Mutating a nanobody against a Gemmatimonadota nucleotidyltransferase domain-containing protein

Target, a nucleotidyltransferase domain-containing protein from Gemmatimonadota: MHPAVLERIVRQIVEIAHPERIILFGSAARGEMGPHSDVDLLVVKAGDYLRRALAERIYIELDVDEAVDVVIATPEDLERYGDSFALVYYPALREGREVYRAA

Starting nanobody (both chains are numbered sequentially): QVQLVESGGGLVQPGGSLRLSCAASGFPLRNYYMSWVRQAPGEGFEWVSSILPAGSIYDGDSAKGRFTTSRDDAKNTLYLQMSNLQPEDTGVYYCATAPRGTIGPEDLSWGQGTQVTVSS

All structures and effects on binding described here are computed, not measured.

1. What does S56D in the binder's CDR2 do? Result: Predicted affinity decreases. S56 hydrogen-bonds to target D38 and D40. The variant cannot be placed reliably on the target, but a carboxylate would probably be repelled by those acids. The starting nanobody remains the working design.

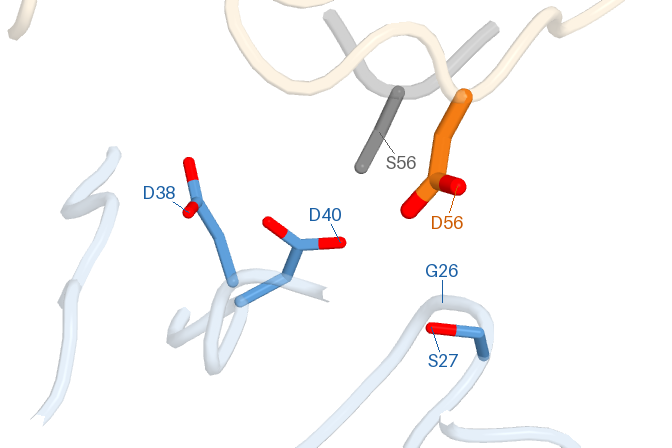
S56D near target D38 and D40, with the old side chain gray, the new one orange and target residues blue. Dashes in these pictures mark polar contacts in a single prediction; some don't hold up in repeat predictions, and the text doesn't count them.

2. How does G104L in CDR3 affect binding? Result: Computed binding goes up sharply. G104 only grazes target Y89, whereas leucine rests against target R51, D77 and Y81, probably filling space that glycine leaves empty. Binder R100 and D107 gain salt bridges to target E56 and R52, respectively, while binder E106 loses its bridge to target R51. This variant becomes the working design.

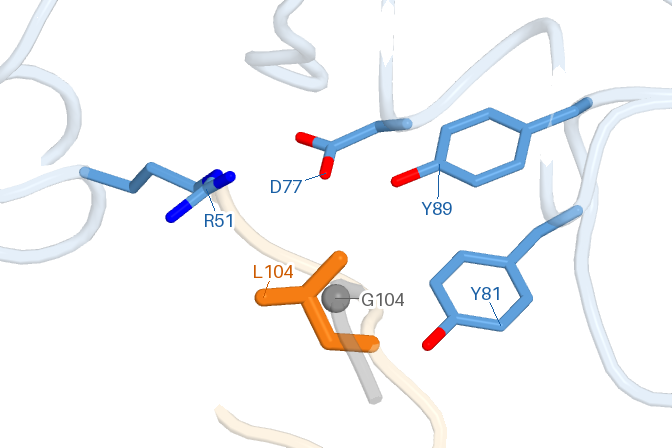
G104L among target R51, D77, Y81 and Y89.

3. What follows from T102L in the same loop? Result: The mutation is predicted to improve binding. Threonine touches target R51, while leucine reaches both R51 and R52, whose long aliphatic stems can suit a nonpolar neighbor. Binder I103 and L104 gain packing against target Y89, although I103 loses its backbone hydrogen bond there. T102L is carried forward.

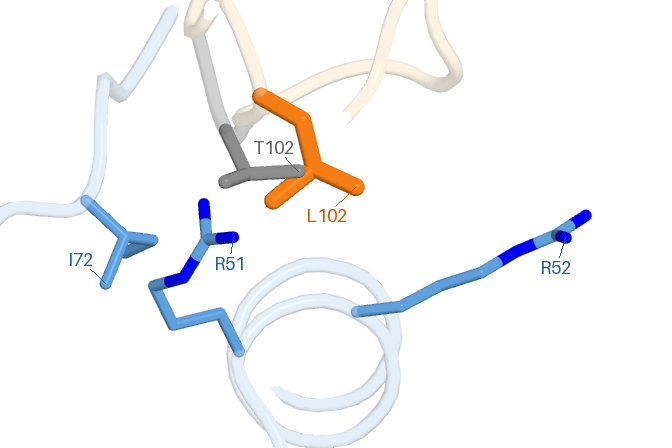
T102L beside target R51, R52 and I72.

4. What happens with R100W in CDR3? Result: It is expected to hurt binding. R100 lies against target Y59 and forms a salt bridge with target E56. Tryptophan adds contact with target R52 and A55 but cannot pair charges, and the backbone hydrogen bond between binder G101 and target I72 disappears. These polar losses seem to outweigh the broader packing, and R100 stays.

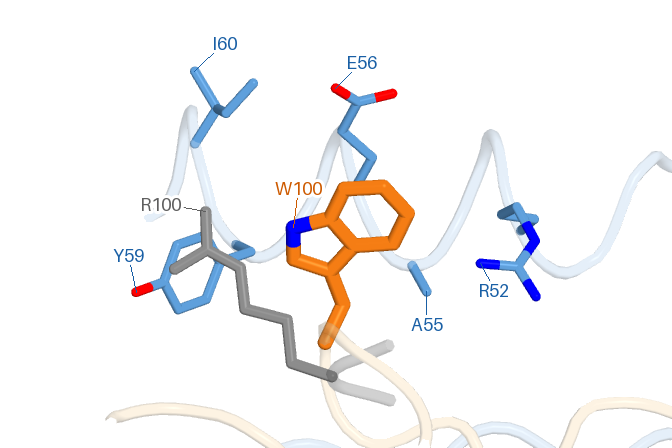
R100W with target R52, A55, E56 and Y59.

5. How does L104F in CDR3 compare? Result: Predicted affinity is essentially unchanged. Phenylalanine keeps leucine's contacts with target R51, D77, Y81 and Y89 and adds A73. The site appears to accept either hydrophobic side chain, and the working design keeps leucine.

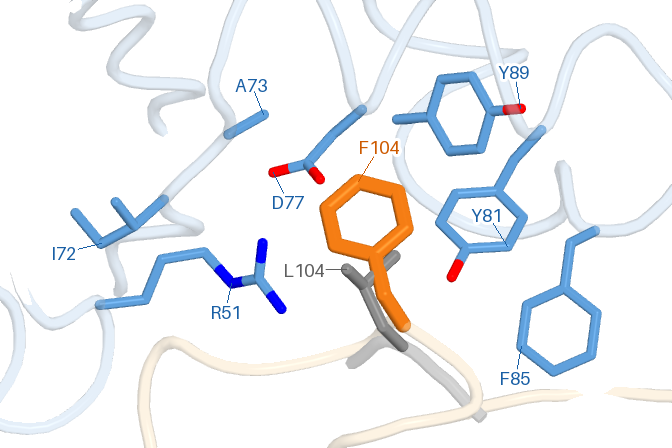
L104F among target R51, A73, D77, Y81 and Y89.

6. What does L52F do in CDR2? Result: Computed binding goes down steeply. L52 sits against target D40 and D69, and phenylalanine retains both while reaching target F25 and V88. The contacts do not explain the drop, though the rigid ring may fit awkwardly. Leucine stays.

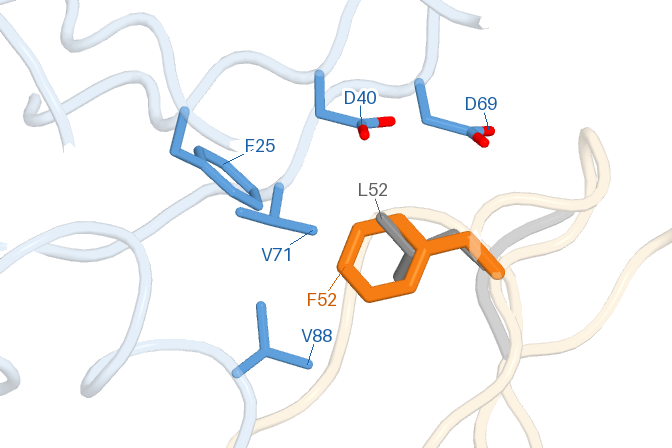
L52F near target F25, D40, D69 and V88.

7. What if L52G in CDR2 is paired with R100S in CDR3? Result: Predicted affinity decreases greatly, and no dependable model of the complex emerges. Glycine removes the side chain that meets target D40 and D69, and serine cannot reproduce the salt bridge to target E56. Either loss could be responsible, and neither mutation is kept.

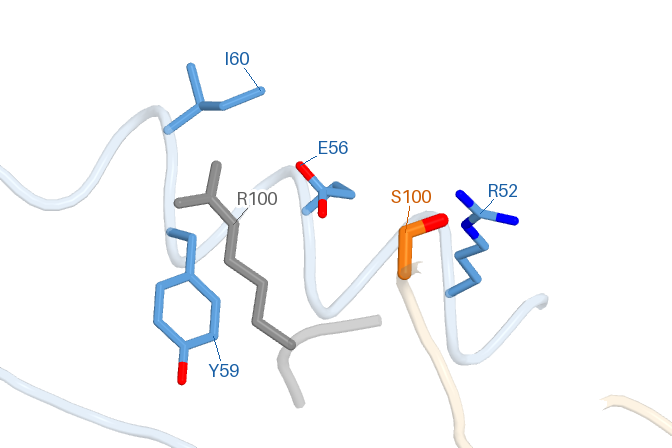
R100S, with the variant superimposed on the earlier design's pose, near target E56 and Y59.

8. How does G55Y in CDR2 fare? Result: It is predicted to impair binding severely. The G55 backbone hydrogen-bonds to target D38, which tyrosine merely brushes. Binder L52 also loses contact with target D40, and binder W47 with target L87. The loop may need glycine's small size or backbone freedom, and G55 is retained.

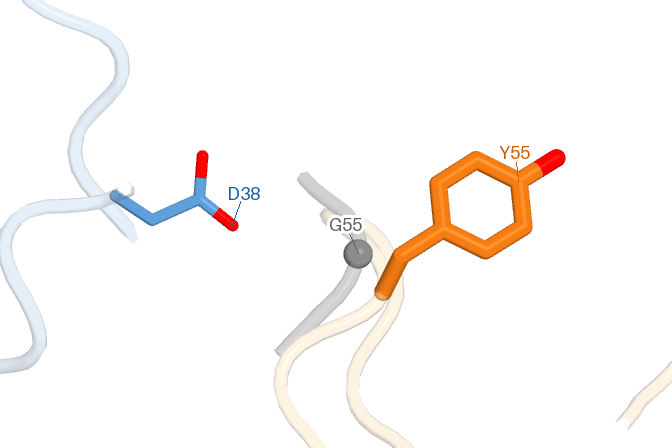
G55Y beside target D38.

9. What comes of combining M34S in CDR1 with D107Y in CDR3? Result: Predicted affinity increases. Position 34 has no lasting target contact before or after, and Y107 trades a salt bridge with target R51 for glancing contact with R51 and R52. Elsewhere, binder Y33 gains packing and a hydrogen bond to the backbone of target A86, and binder W47 meets target F85. The benefit may be indirect and cannot be assigned to either mutation. Both enter the working design.

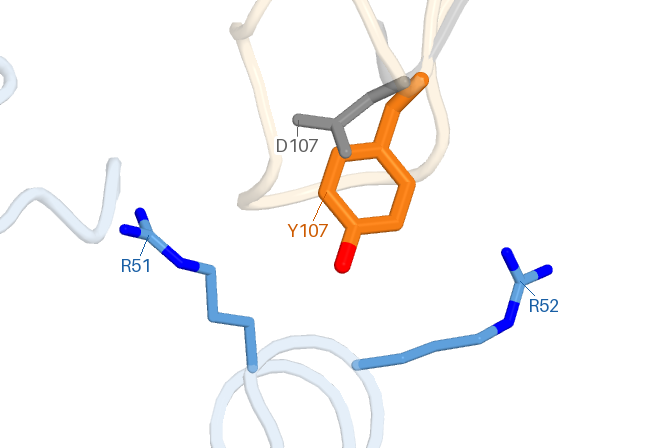
D107Y next to target R51 and R52.

10. What does L52F do in this updated working design? Result: Computed binding again goes down sharply. The ring adds target F25, V71 and V88 to leucine's contacts, but binder Y33 and W47 stop packing against target A86, and binder S50 loses its hydrogen bond there. Extra bulk may displace these neighbors. L52 remains.

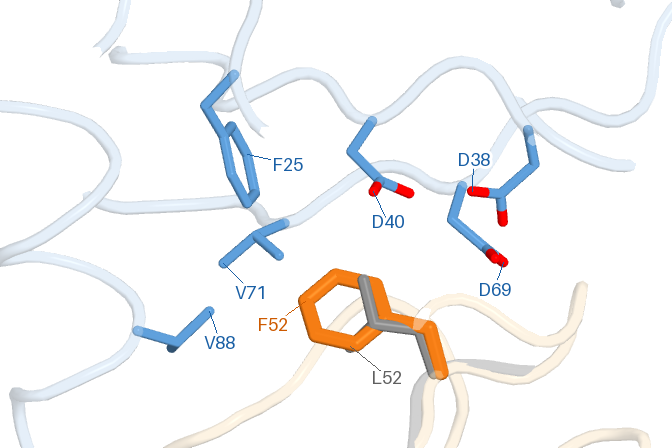
L52F among target F25, D40, D69, V71 and V88.

11. How do Y32F in CDR1 and P53F in CDR2 act together? Result: The pair is expected to hurt binding considerably. Neither residue at position 32 steadily engages the target, and both at position 53 touch target D69. Contacts shift elsewhere: binder W47 exchanges target L87 for P91, and binder S50 loses its hydrogen bond to target A86. Proline may help shape CDR2, but its role is not isolated. Both mutations are dropped.

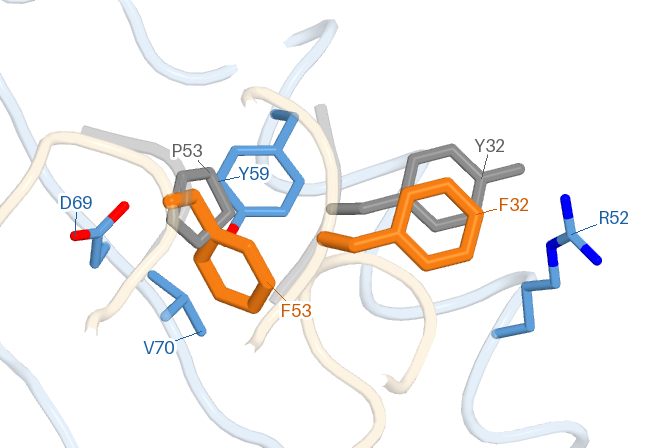
P53F and Y32F with target R52, Y59, D69 and V70.

12. What is the effect of A54G in CDR2 with Y107D in CDR3? Result: Predicted affinity decreases markedly. G54 keeps the backbone hydrogen bond to target D69 but lacks the methyl group to rest against target D38. D107 regains its salt bridge to target R51, while binder Y33 and S50 lose their hydrogen bonds to target A86. The restored bridge apparently cannot offset the losses, though the two mutations' effects cannot be separated. Neither is adopted.

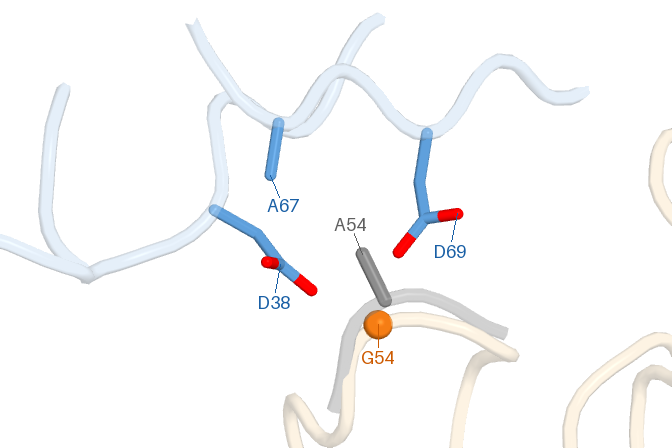
A54G near target D38, A67 and D69.

13. What happens when CDR3 takes both R100W and L102W? Result: Computed binding goes down a long way, and the variant's placement is uncertain. In the working design, R100 pairs with target E56 and L102 fits against target R51, R52 and A55. R100W alone is unfavorable in variant 4, and a second large ring may crowd this target helix. The working design stands.

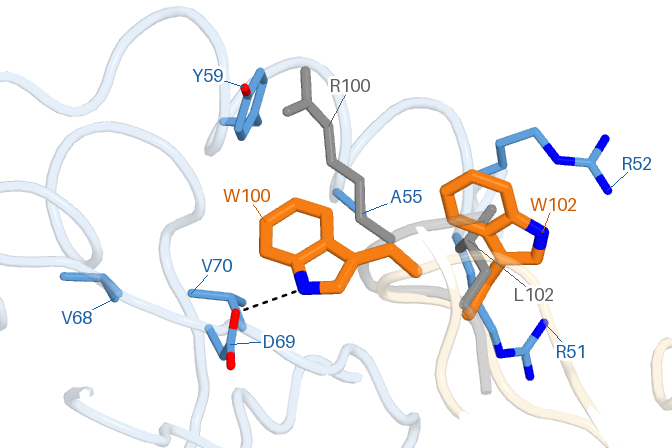
R100W and L102W by target R51, R52, A55 and Y59.

14. How does L104G in CDR3 fare? Result: The reversal is predicted to impair binding strongly. Leucine's packing against target R51, D77 and Y81 gives way to faint contact with target L87 and Y89. This mirrors variant 2 and supports the idea that the space needs filling. L104 stays.

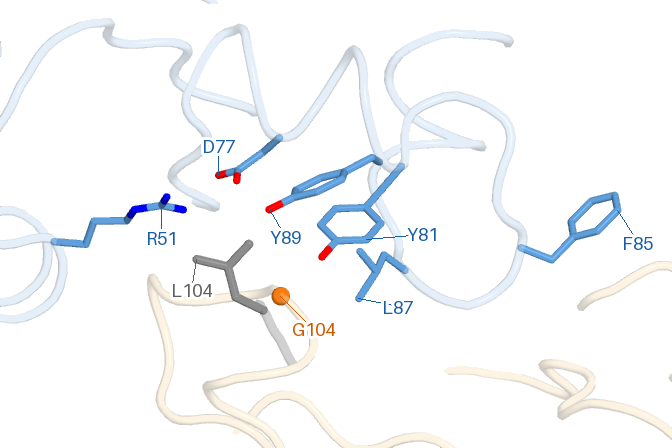
L104G with target R51, D77, Y81, L87 and Y89.

15. What does L108I do near the end of CDR3? Result: Predicted affinity decreases sharply. L108 leans on target F85, and the variant yields no trustworthy complex for comparison. Isoleucine is similarly hydrophobic but branches closer to the backbone, so shape may be what matters. Leucine is kept.

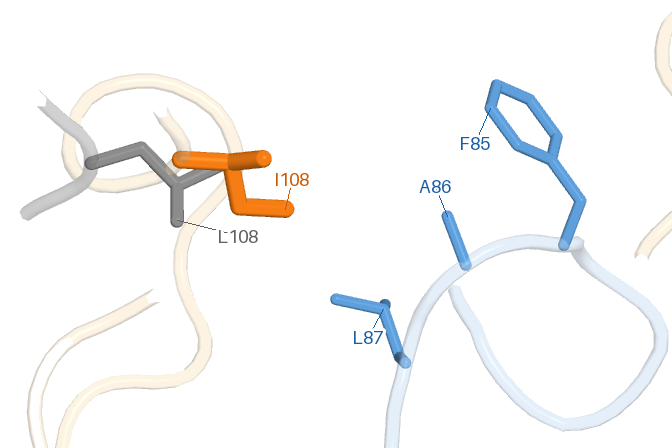
L108I beside target F85, A86 and L87.

16. What follows from Y58A in CDR2? Result: It is expected to hurt binding greatly. Y58 nestles against target F25, G26, L87 and P91 and hydrogen-bonds to target D40. The variant has no reliable bound arrangement, plausibly because alanine supplies neither the ring nor the hydroxyl. Y58 remains.

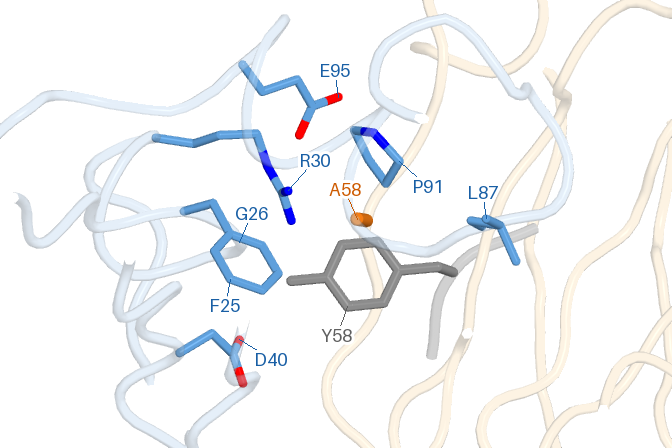
Y58A among target F25, G26, D40, L87 and P91.

17. What if S56Y in CDR2 accompanies G101N in CDR3? Result: Computed binding goes down heavily, leaving the new contacts uncertain. S56 hydrogen-bonds to target D38 and D40, and G101 bonds backbone to backbone with target I72. Larger residues could obstruct either close approach. Neither mutation is carried forward.

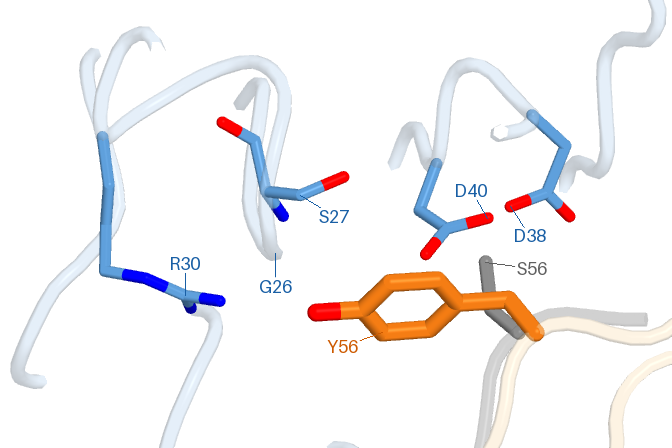
S56Y, with the variant overlaid on the earlier design's pose, near target D38 and D40.

18. How does S56D in CDR2 behave in the current working design? Result: Predicted affinity decreases greatly. Serine's hydrogen bonds to target D38 and D40 give way to a backbone bond to D38, and the new carboxylate lies close to both acids. This supports the repulsion inferred for variant 1. S56 stays.

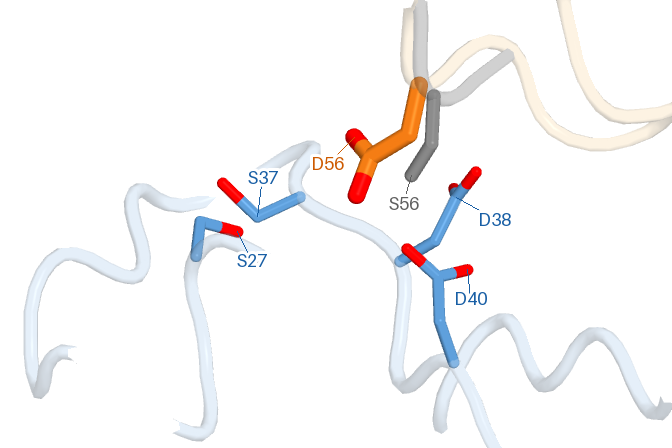
S56D beside target S27, S37, D38 and D40.

The best design overall is variant 9, which carries M34S, T102L, G104L and D107Y. Its predicted binding is far better than that of the starting nanobody, and its interface is modelled with confidence.

Final sequence: QVQLVESGGGLVQPGGSLRLSCAASGFPLRNYYSSWVRQAPGEGFEWVSSILPAGSIYDGDSAKGRFTTSRDDAKNTLYLQMSNLQPEDTGVYYCATAPRGLILPEYLSWGQGTQVTVSS

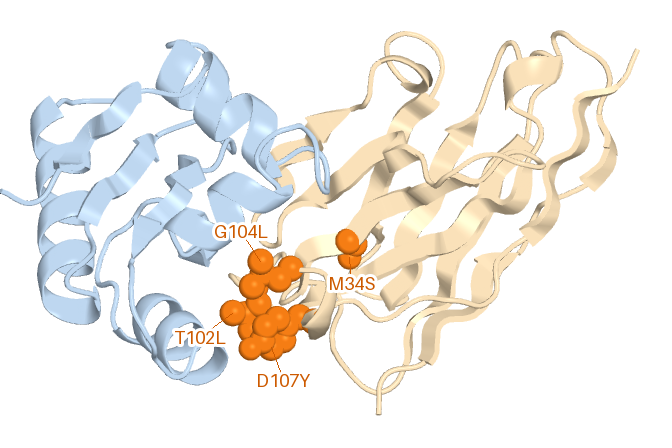
The final complex, with the target pale blue, the binder pale orange and side chains that differ from the start as orange spheres.

In CDR2, the predictions favor compact, uncharged residues against the target's acidic D38, D40 and D69: leucine at 52, glycine at 55 and a small hydrogen-bond donor, serine, at 56. Binder Y58 adds aromatic packing and a hydrogen bond. Support for binder P53 and A54 comes only from paired mutations.

In CDR3, they favor arginine at 100 opposite target E56, an intact backbone bond from G101 to target I72, and leucine at 102 along target R51 and R52. The largest predicted gain comes from filling position 104 with leucine, and phenylalanine serves about equally. Binder Y33, W47, S50, I103, P105 and L108 hold the target stretch from F85 to Y89.

The predictions argue against negative charge at binder position 56, aromatic replacements at 52, 55 or 100, isoleucine at 108, and trimming the side chains at 58 or 104. Touching more of this target does not by itself improve computed binding.